# Side-chain substitutions in a minibinder against ribosomal RNA large subunit methyltransferase H

The target, ribosomal RNA large subunit methyltransferase H from Chlamydiota, has the sequence: MVKIKFITLGKTKTTCLETALQEYTKRLHPLATIEWVFHKNLKELERVLKGLPSFIALDSQGFSCNSLQFASLIQKEMRERGPRLTLVIGGDLGLSEAIKKECSLLLSLSPLTFTHQMTRLILLEQLYRAFEINKGSPYHK

The starting 66-residue minibinder is: SNSPGAYVKTPEFKAELAEQEAKYDAMSRAELNRELAELKKLRSRSDAYMAAIMNVFIEAVEKRLQ

The two are predicted to dock like this:
């Protein structure tokens, strides 16, 4: 079972998109467990990230990838670093240049101008799709 | 709510939609057209649950382009 840690700025309101997030958390549960870690500000986030051996960062400046590319990159990360994924989402201001240089992968999944709540939901769905692709499921189609 | 059609009617989602619509209100026509194209691309690779959510945002952008 893969262990996924999402590290993000801010705190999800108790009602904000939680129902939709739980839908995809449930779908992922046979494949992965989800831990959400929230930090109040960018400085606190940066300190935590500098202590990590590896993490994938999501930022508009990252490598733009489709669902097949994302699945391949996720599989490669797990092959190299074990069945653990750490994914980082910046706030409205994005991630600092220092963090972008320290990440193992800098990715952009969509150029859309979503709120950070919708960004979390989209990421979770795309991650579910990546796991389904990697096990050969027709879900992606 | 478990179904896509029910979820988009919830207060939880309507609050998110209102926040997103404020962003659309600030966009130029060129930005709205770009957003619309990207929303349609995301919808095309989404399951039924996420596609229903994307449809709401697509409609919101289309309304502003009229």
């Amino acid at each position: 079972m893969v262990k996924i840690k999402f590290i993000t700025l801010g705190k999800t309101k108790t009602t904000c998109l939680e129902t939709a997030l739980q839908e995809y958390t449930k779908r992922l549960h046979p494949l992965a467990t989800i831990e959400w870690v929230f930090h109040k500000n960018l400085k606190e986030l940066e300190r935590v990230l500098k202590g990590l051996p590896s993490f994938i960062a999501l930022d508009s400046q990252g490598f733009s990838c489709n669902s097949l590319q994302f699945a391949s990159l996720i599989q490669k990360e797990m092959r190299e670093r074990g069945p653990r994924l750490t994914l980082v989402i910046g706030g409205d201001l994005g991630l600092s240049e220092a963090i972008k240089k320290e990440c193992s992968l800098l990715l952009s999944l969509s150029p859309l101008t979503f709120t950070h709540q919708m960004t979390r939901l989209i990421l979770l769905e795309q991650l579910y799709r990546a796991f389904e692709i990697n096990k050969g499921s027709p879900y992606h189609k | 709510s478990n179904s896509p059609g029910a979820y988009v009617k919830t207060p939880e989602f309507k609050a998110e939609l209102a926040e997103q619509e404020a962003k659309y209100d600030a966009m130029s026509r060129a930005e709205l057209n770009r957003e619309l194209a990207e929303l349609k691309k995301l919808r095309s690779r989404s399951d039924a649950y996420m596609a229903a959510i994307m449809n709401v945002f697509i409609e919101a952008v289309e309304k502003r382009l009229q």

The site spans target helical segments C16–R27 and Q117–R129, the P111–T115 loop and residues around Y139. It offers nonpolar surface at target L112, F114, M118, L121 and I122, and charges at E23, R27, E125 and R129. All structures and binding effects described here are computed, not measured. Each round modifies the parent sequence, the best design so far, and substitutions are kept only where stated.

1. The first round combines E16→K and D47→R. Binder E16 hydrogen-bonds to target T115, while binder D47 bonds to target Y24 and Y139 and forms a salt bridge with R27. Predicted binding is much weaker, and no reliable complex emerges. Repulsion between the new arginine and target R27 may contribute.

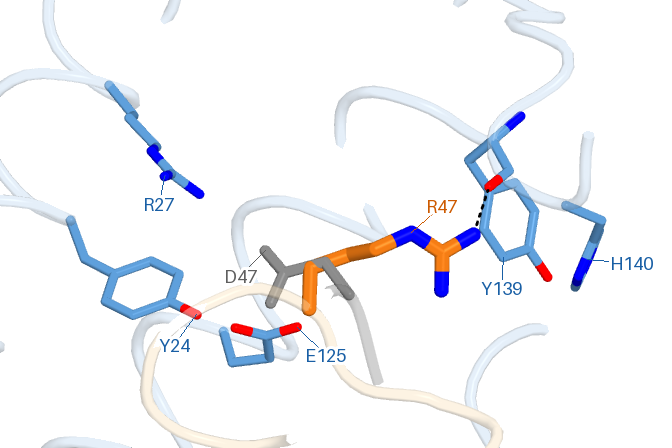
D47→R near target Y24, R27 and Y139, with the old side chain gray, the new one orange and target residues blue. The close-ups each come from a single predicted structure, whose polar contacts are dashed; the text goes by what most predictions agree on, which may be fewer bonds.

2. E16→Y, Q20→E and R45→E alter hydrogen-bonding partners of target T115, the T113 and T115 backbone, and R129, respectively. The set is predicted to be tolerated, without gain. Binder E20 loses its bonds, but Y16 still reaches target T115. The bond to target R129 survives, presumably because it uses the binder's backbone.

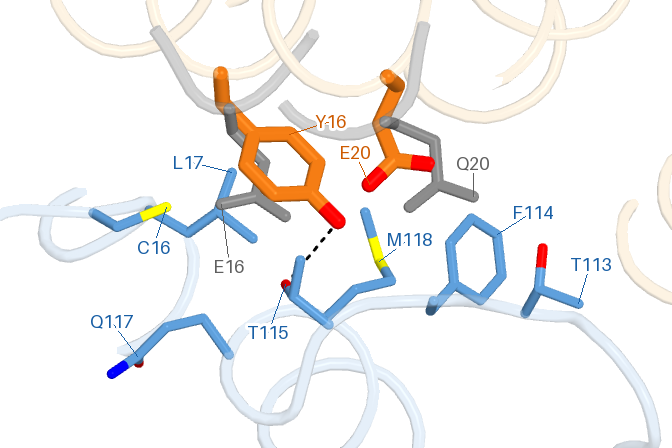
E16→Y and Q20→E beside target L17, T113, F114 and T115.

3. E12→S and Q20→K replace residues bonded to target E18 and T19, and to the target loop backbone, respectively. Predicted binding is essentially unchanged. The serine bonds to target Q117 and the lysine to the T113 backbone, perhaps offsetting the losses.

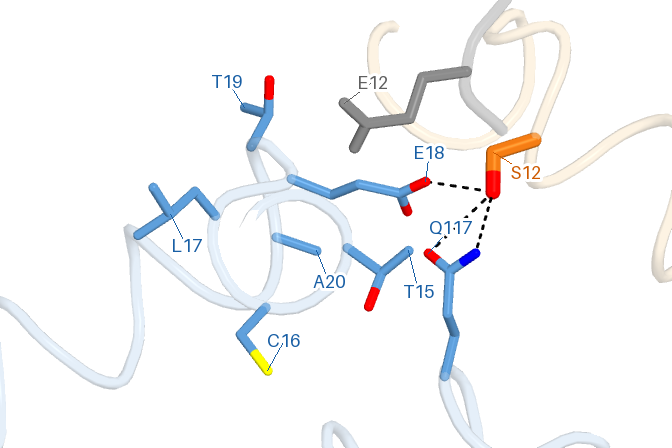
E12→S with target E18, T19 and Q117.

4. Y7→L, E16→W and E35→S change a ring resting on target T19 and A20 and the glutamates bonded to target T115 and T113. The combination is predicted to be severely damaging. The binder cannot be placed with confidence, so contacts offer no explanation.

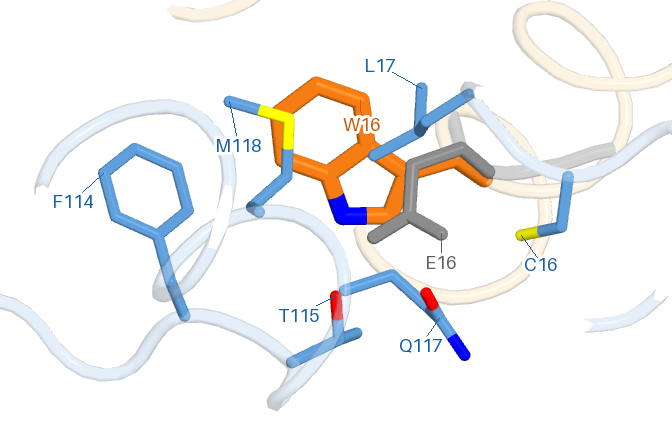
E16→W, overlaid on the parent pose, near target L17, T115 and M118.

5. Binder Y24, which grazes target F114, and binder F57, which lies against target F114 and M118, undergo Y24→F and F57→Q. The pair is predicted to improve binding and enters the parent sequence. Neither new residue makes much contact, but binder E16, Q20 and I53 gain packing against target Q117, T115 and M118, respectively, suggesting an indirect effect.

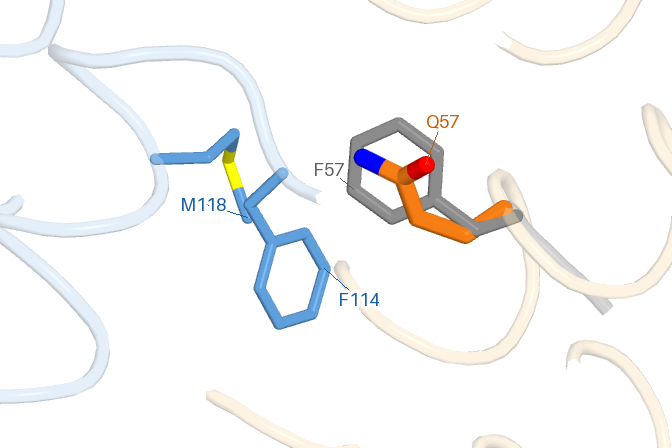
F57→Q beside target F114 and M118.

6. S1→G, N2→S and F13→Y affect residues that only brush target E23, T19 and L17, respectively. Predicted binding is weaker. The tyrosine settles against target L17, but binder E12 and E16 lose some packing, possibly because the larger ring displaces their helix.

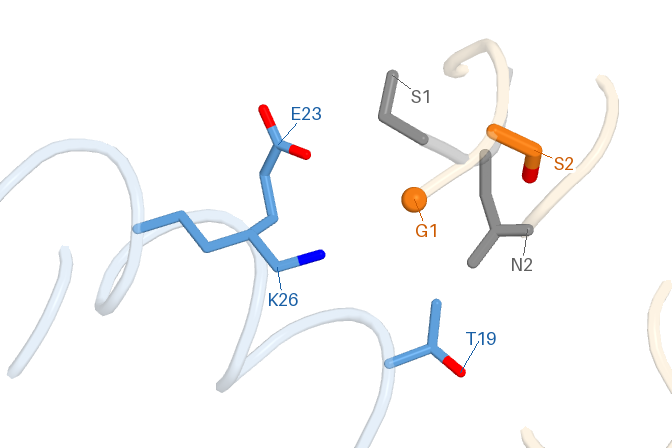
S1→G and N2→S near target T19, E23 and K26.

7. Y7→I removes a ring lying on target L17, T19 and A20, and E16→Y replaces a partner of target T115. Together they are predicted to impair binding greatly, leaving no dependable pose. Because Y16 is tolerated in round 2, suspicion falls on position 7, although the backgrounds differ.

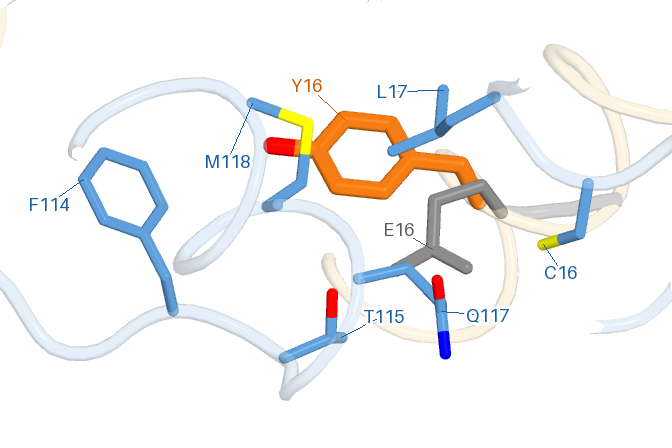
E16→Y, superimposed on the parent pose, with target C16, L17 and T115.

8. N2→H changes a residue skimming target T19, while D47→M removes the carboxylate linked to target Y24, R27 and Y139. Predicted binding is far weaker. The histidine makes no lasting contact, and the methionine meets target Y24, R27 and Y128 through packing alone, probably a poor exchange for a salt bridge and hydrogen bonds.

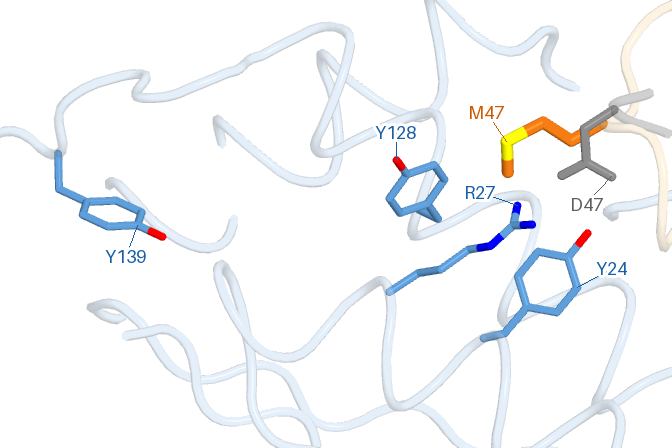
D47→M among target Y24, R27, Y128 and Y139.

9. L39→W enlarges a residue touching target L112 and F114, and M50→N shortens one lying against target Y24, L121, I122 and E125. The pair is predicted to diminish binding sharply. The tryptophan reaches target M118 and the asparagine forms hydrogen bonds, but the binder shifts. Added bulk or buried polarity may disturb the fit.

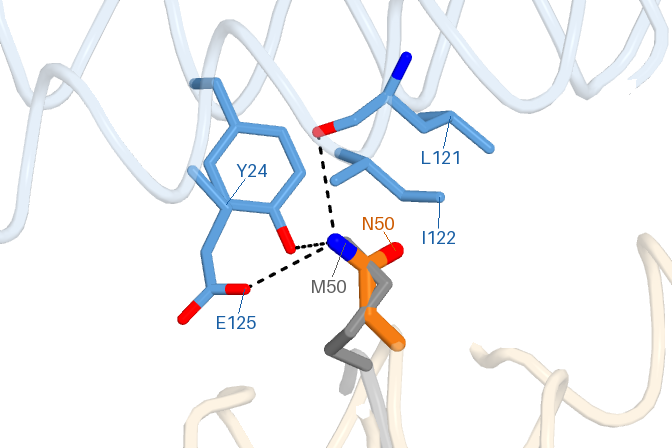
M50→N with target Y24, L121, I122 and E125.

10. G5→A and A26→K, at positions without stable target contact, accompany I53→F, whose isoleucine rests on target M118. The set is predicted to be highly damaging. The new ring lies against target A20 and L121, while binder E12, E16 and E35 lose contacts. The responsible substitution is unclear.

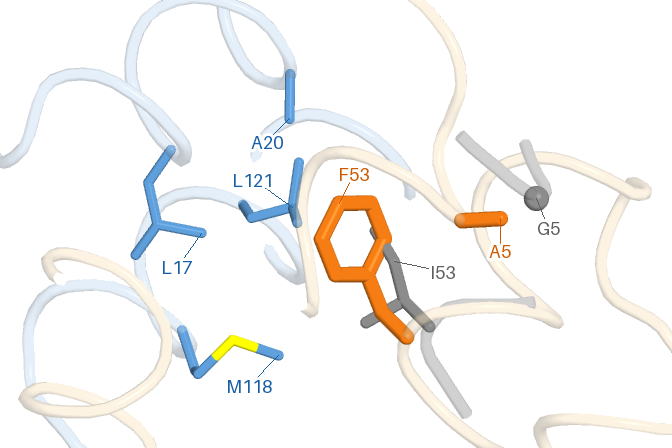
I53→F and G5→A near target L17, A20, M118 and L121.

11. N2→S, Q20→T and K23→Y alter a marginal neighbour of target T19, the glutamine bonded to the target loop backbone, and a lysine lying on target F114 and T115. Predicted binding is weaker. The tyrosine adds packing on target T113, but threonine seems too short to keep the backbone bonds. Their loss is tolerated in round 2, however, so this explanation is incomplete.

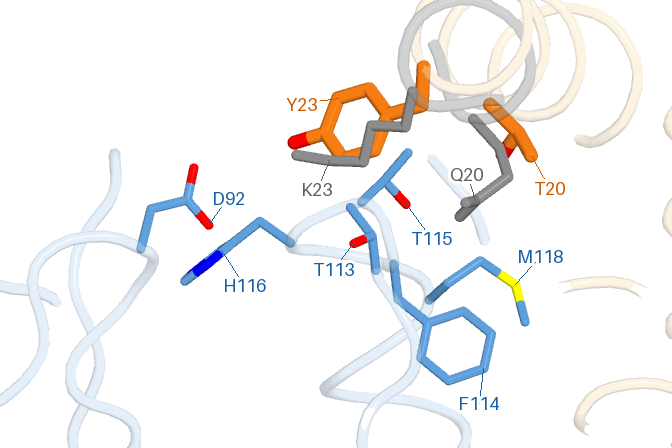
K23→Y and Q20→T along target T113, F114 and T115.

12. L42→Y replaces a leucine now only loosely touching target L112, F114 and I122, and R45→E changes the backbone partner of target R129. The pair is predicted to boost binding and is carried forward. The tyrosine packs against target L112, I122 and E125 and hydrogen-bonds to E125, while binder E45 keeps the backbone bond. The contacts point to the tyrosine, though it is not tested alone.

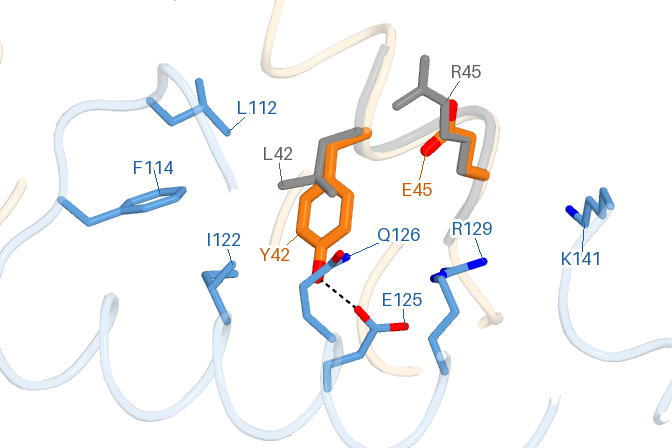
L42→Y and R45→E with target L112, I122, E125 and R129.

13. G5→A, at a position lacking steady contact, is paired with Q57→F, where glutamine grazes target M118. The predicted effect is neutral. The restored ring again meets target F114 and M118, suggesting that position 57 accepts either residue and may not explain round 5.

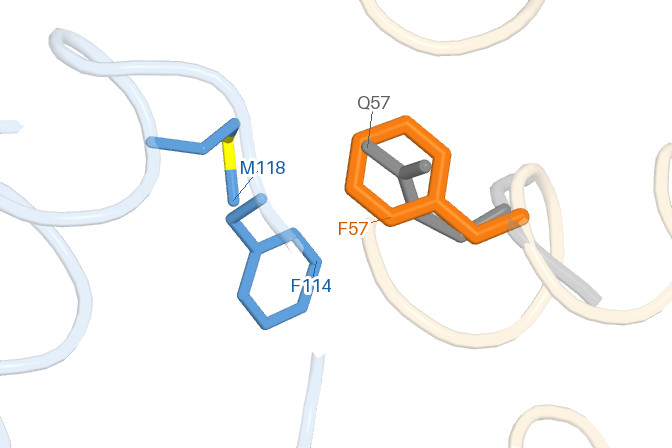
Q57→F beside target F114 and M118.

14. E16→L, E19→T and E45→A remove glutamates that respectively bond to target T115, brush it, and bond through the backbone to target R129. They are predicted to impair binding. The leucine packs against target C16, L17, Q117 and M118 but cannot bond to T115. Reduced packing by binder L39 and Y42 may also matter.

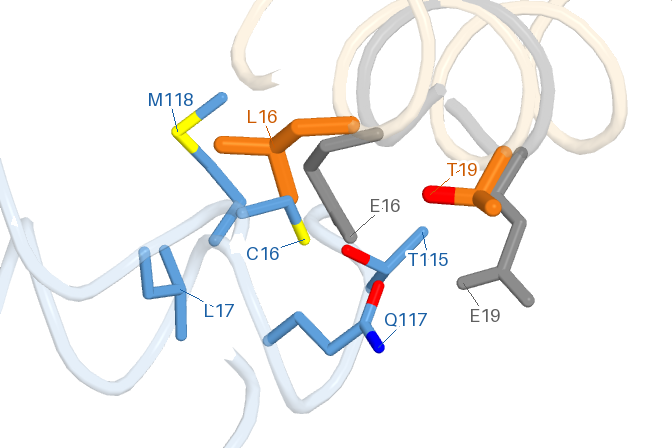
E16→L and E19→T near target L17, T115, Q117 and M118.

15. M27→H, E45→V and Y49→I change the partners of target T113, of R129, and of A20, E23 and Y24, respectively. Predicted binding is much weaker. The first two positions keep their contacts, but the isoleucine reaches only target E23, so lost aromatic coverage is a plausible cause.

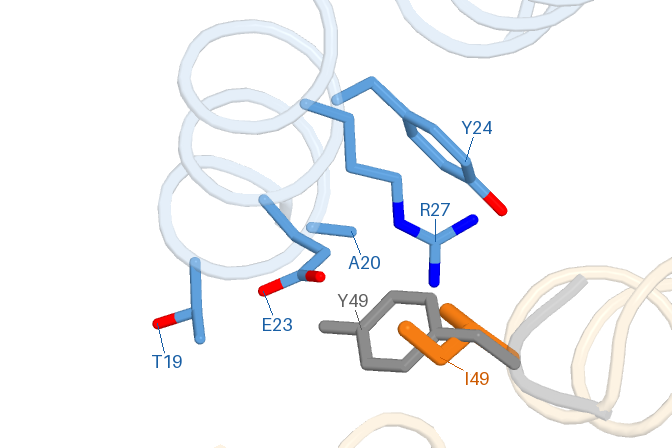
Y49→I facing target A20, E23 and Y24.

16. E19→A and I53→T replace residues in light contact with target T115 and with A20, M118 and L121, respectively. The pair is predicted to diminish binding. The threonine packs against target M118, while binder E12 loses backbone bonds to target E18 and T19. A hydroxyl may suit the nonpolar surroundings of position 53 poorly.

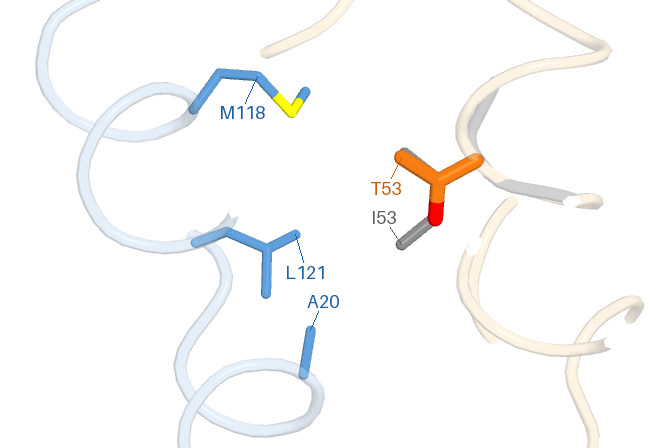
I53→T with target A20, M118 and L121.

17. Y7→E and E12→F exchange the ring on target L17, T19 and A20 and the carboxylate bonded to target E18 and T19. The result is predicted to be damaging. Binder E7 keeps the packing and bonds to the target A20 backbone, whereas binder F12 meets only target C16. Losing either the tyrosine ring or the original bonds could be responsible.

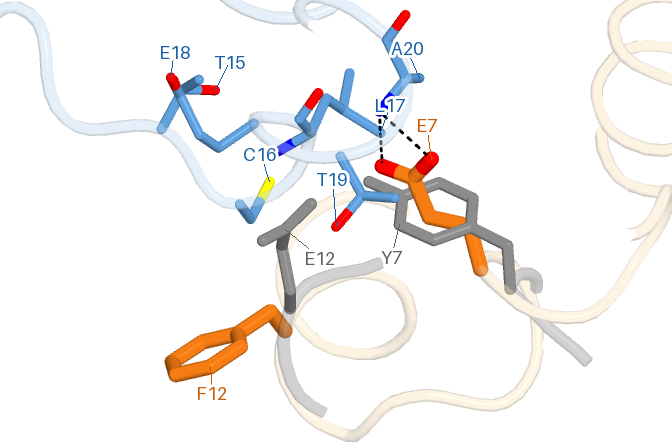
Y7→E and E12→F along target C16 to A20.

18. Q20→M removes the amide bonded to the target loop backbone, and Y49→A removes the ring covering target A20, E23 and Y24. Predicted binding is far weaker. The methionine packs along the loop without hydrogen bonds, and the alanine scarcely reaches target Y24. As in round 15, the missing tyrosine is a likely contributor.

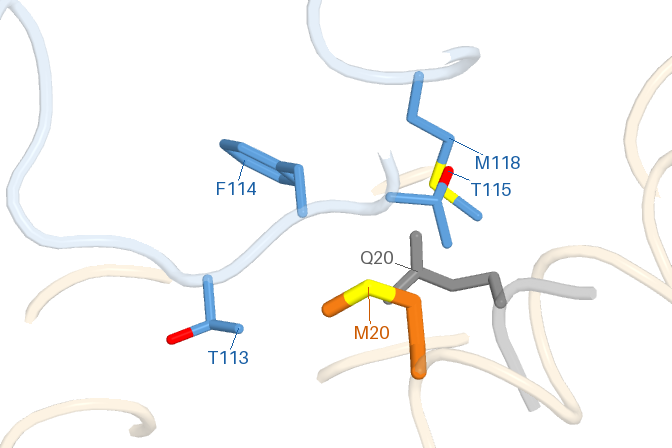
Q20→M beside target T113, F114, T115 and M118.

19. E16→L, A48→E and I53→F alter a hydrogen-bonding partner of target T115, an alanine without stable contact, and an isoleucine skimming target A20, M118 and L121. The set is predicted to be advantageous and is retained. The leucine packs as in round 14, and binder E48 makes no lasting contact. The phenylalanine now sits among target F114, M118, L121 and I122, a different seat from round 10, which may explain the contrast. No substitution is isolated, however.

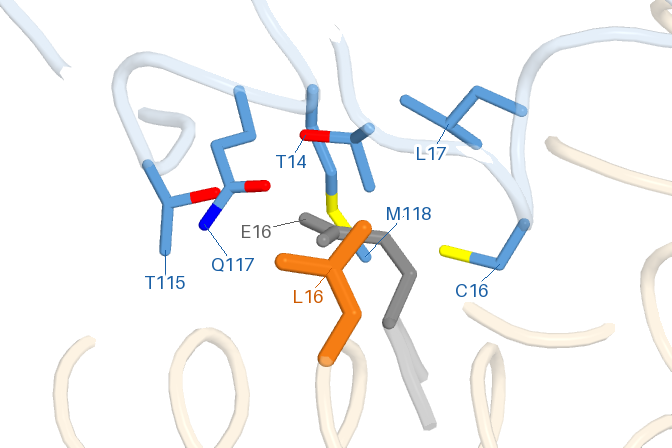
E16→L with target C16, L17, Q117 and M118.

The best design comes from round 19 and carries Y24→F, F57→Q, L42→Y, R45→E, E16→L, A48→E and I53→F. Its interface is confidently modelled, and its predicted binding is far stronger than at the start.

Its sequence is: SNSPGAYVKTPEFKALLAEQEAKFDAMSRAELNRELAELKKYRSESDEYMAAFMNVQIEAVEKRLQ

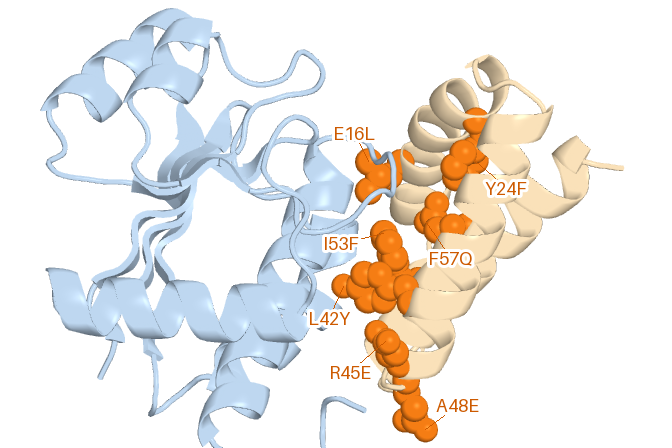
The final complex, with the target pale blue, the binder pale orange and side chains that differ from the start as orange spheres.

The predictions favor a binder that covers the target's nonpolar surface and secures the edges with polar bonds. Binder L16, L39, M50 and F53 supply hydrophobic packing, while Y42 combines a ring with hydrogen bonds to target E125 and Q126. An acid at binder position 47 complements target R27, and binder Q20 and E35 provide polar groups for the target loop backbone. Tyrosines at binder positions 7 and 49 appear worth keeping, whereas positions 45 and 57 allow some variation.

The predictions disfavor combinations that remove the binder's acid at 47 or rings at 7 and 49, or that put small polar residues at 50 or 53. These preferences are inferred from grouped substitutions and depend on context: binder L16 and F53 each appear in a variant with weaker predicted binding, yet both belong to the best design.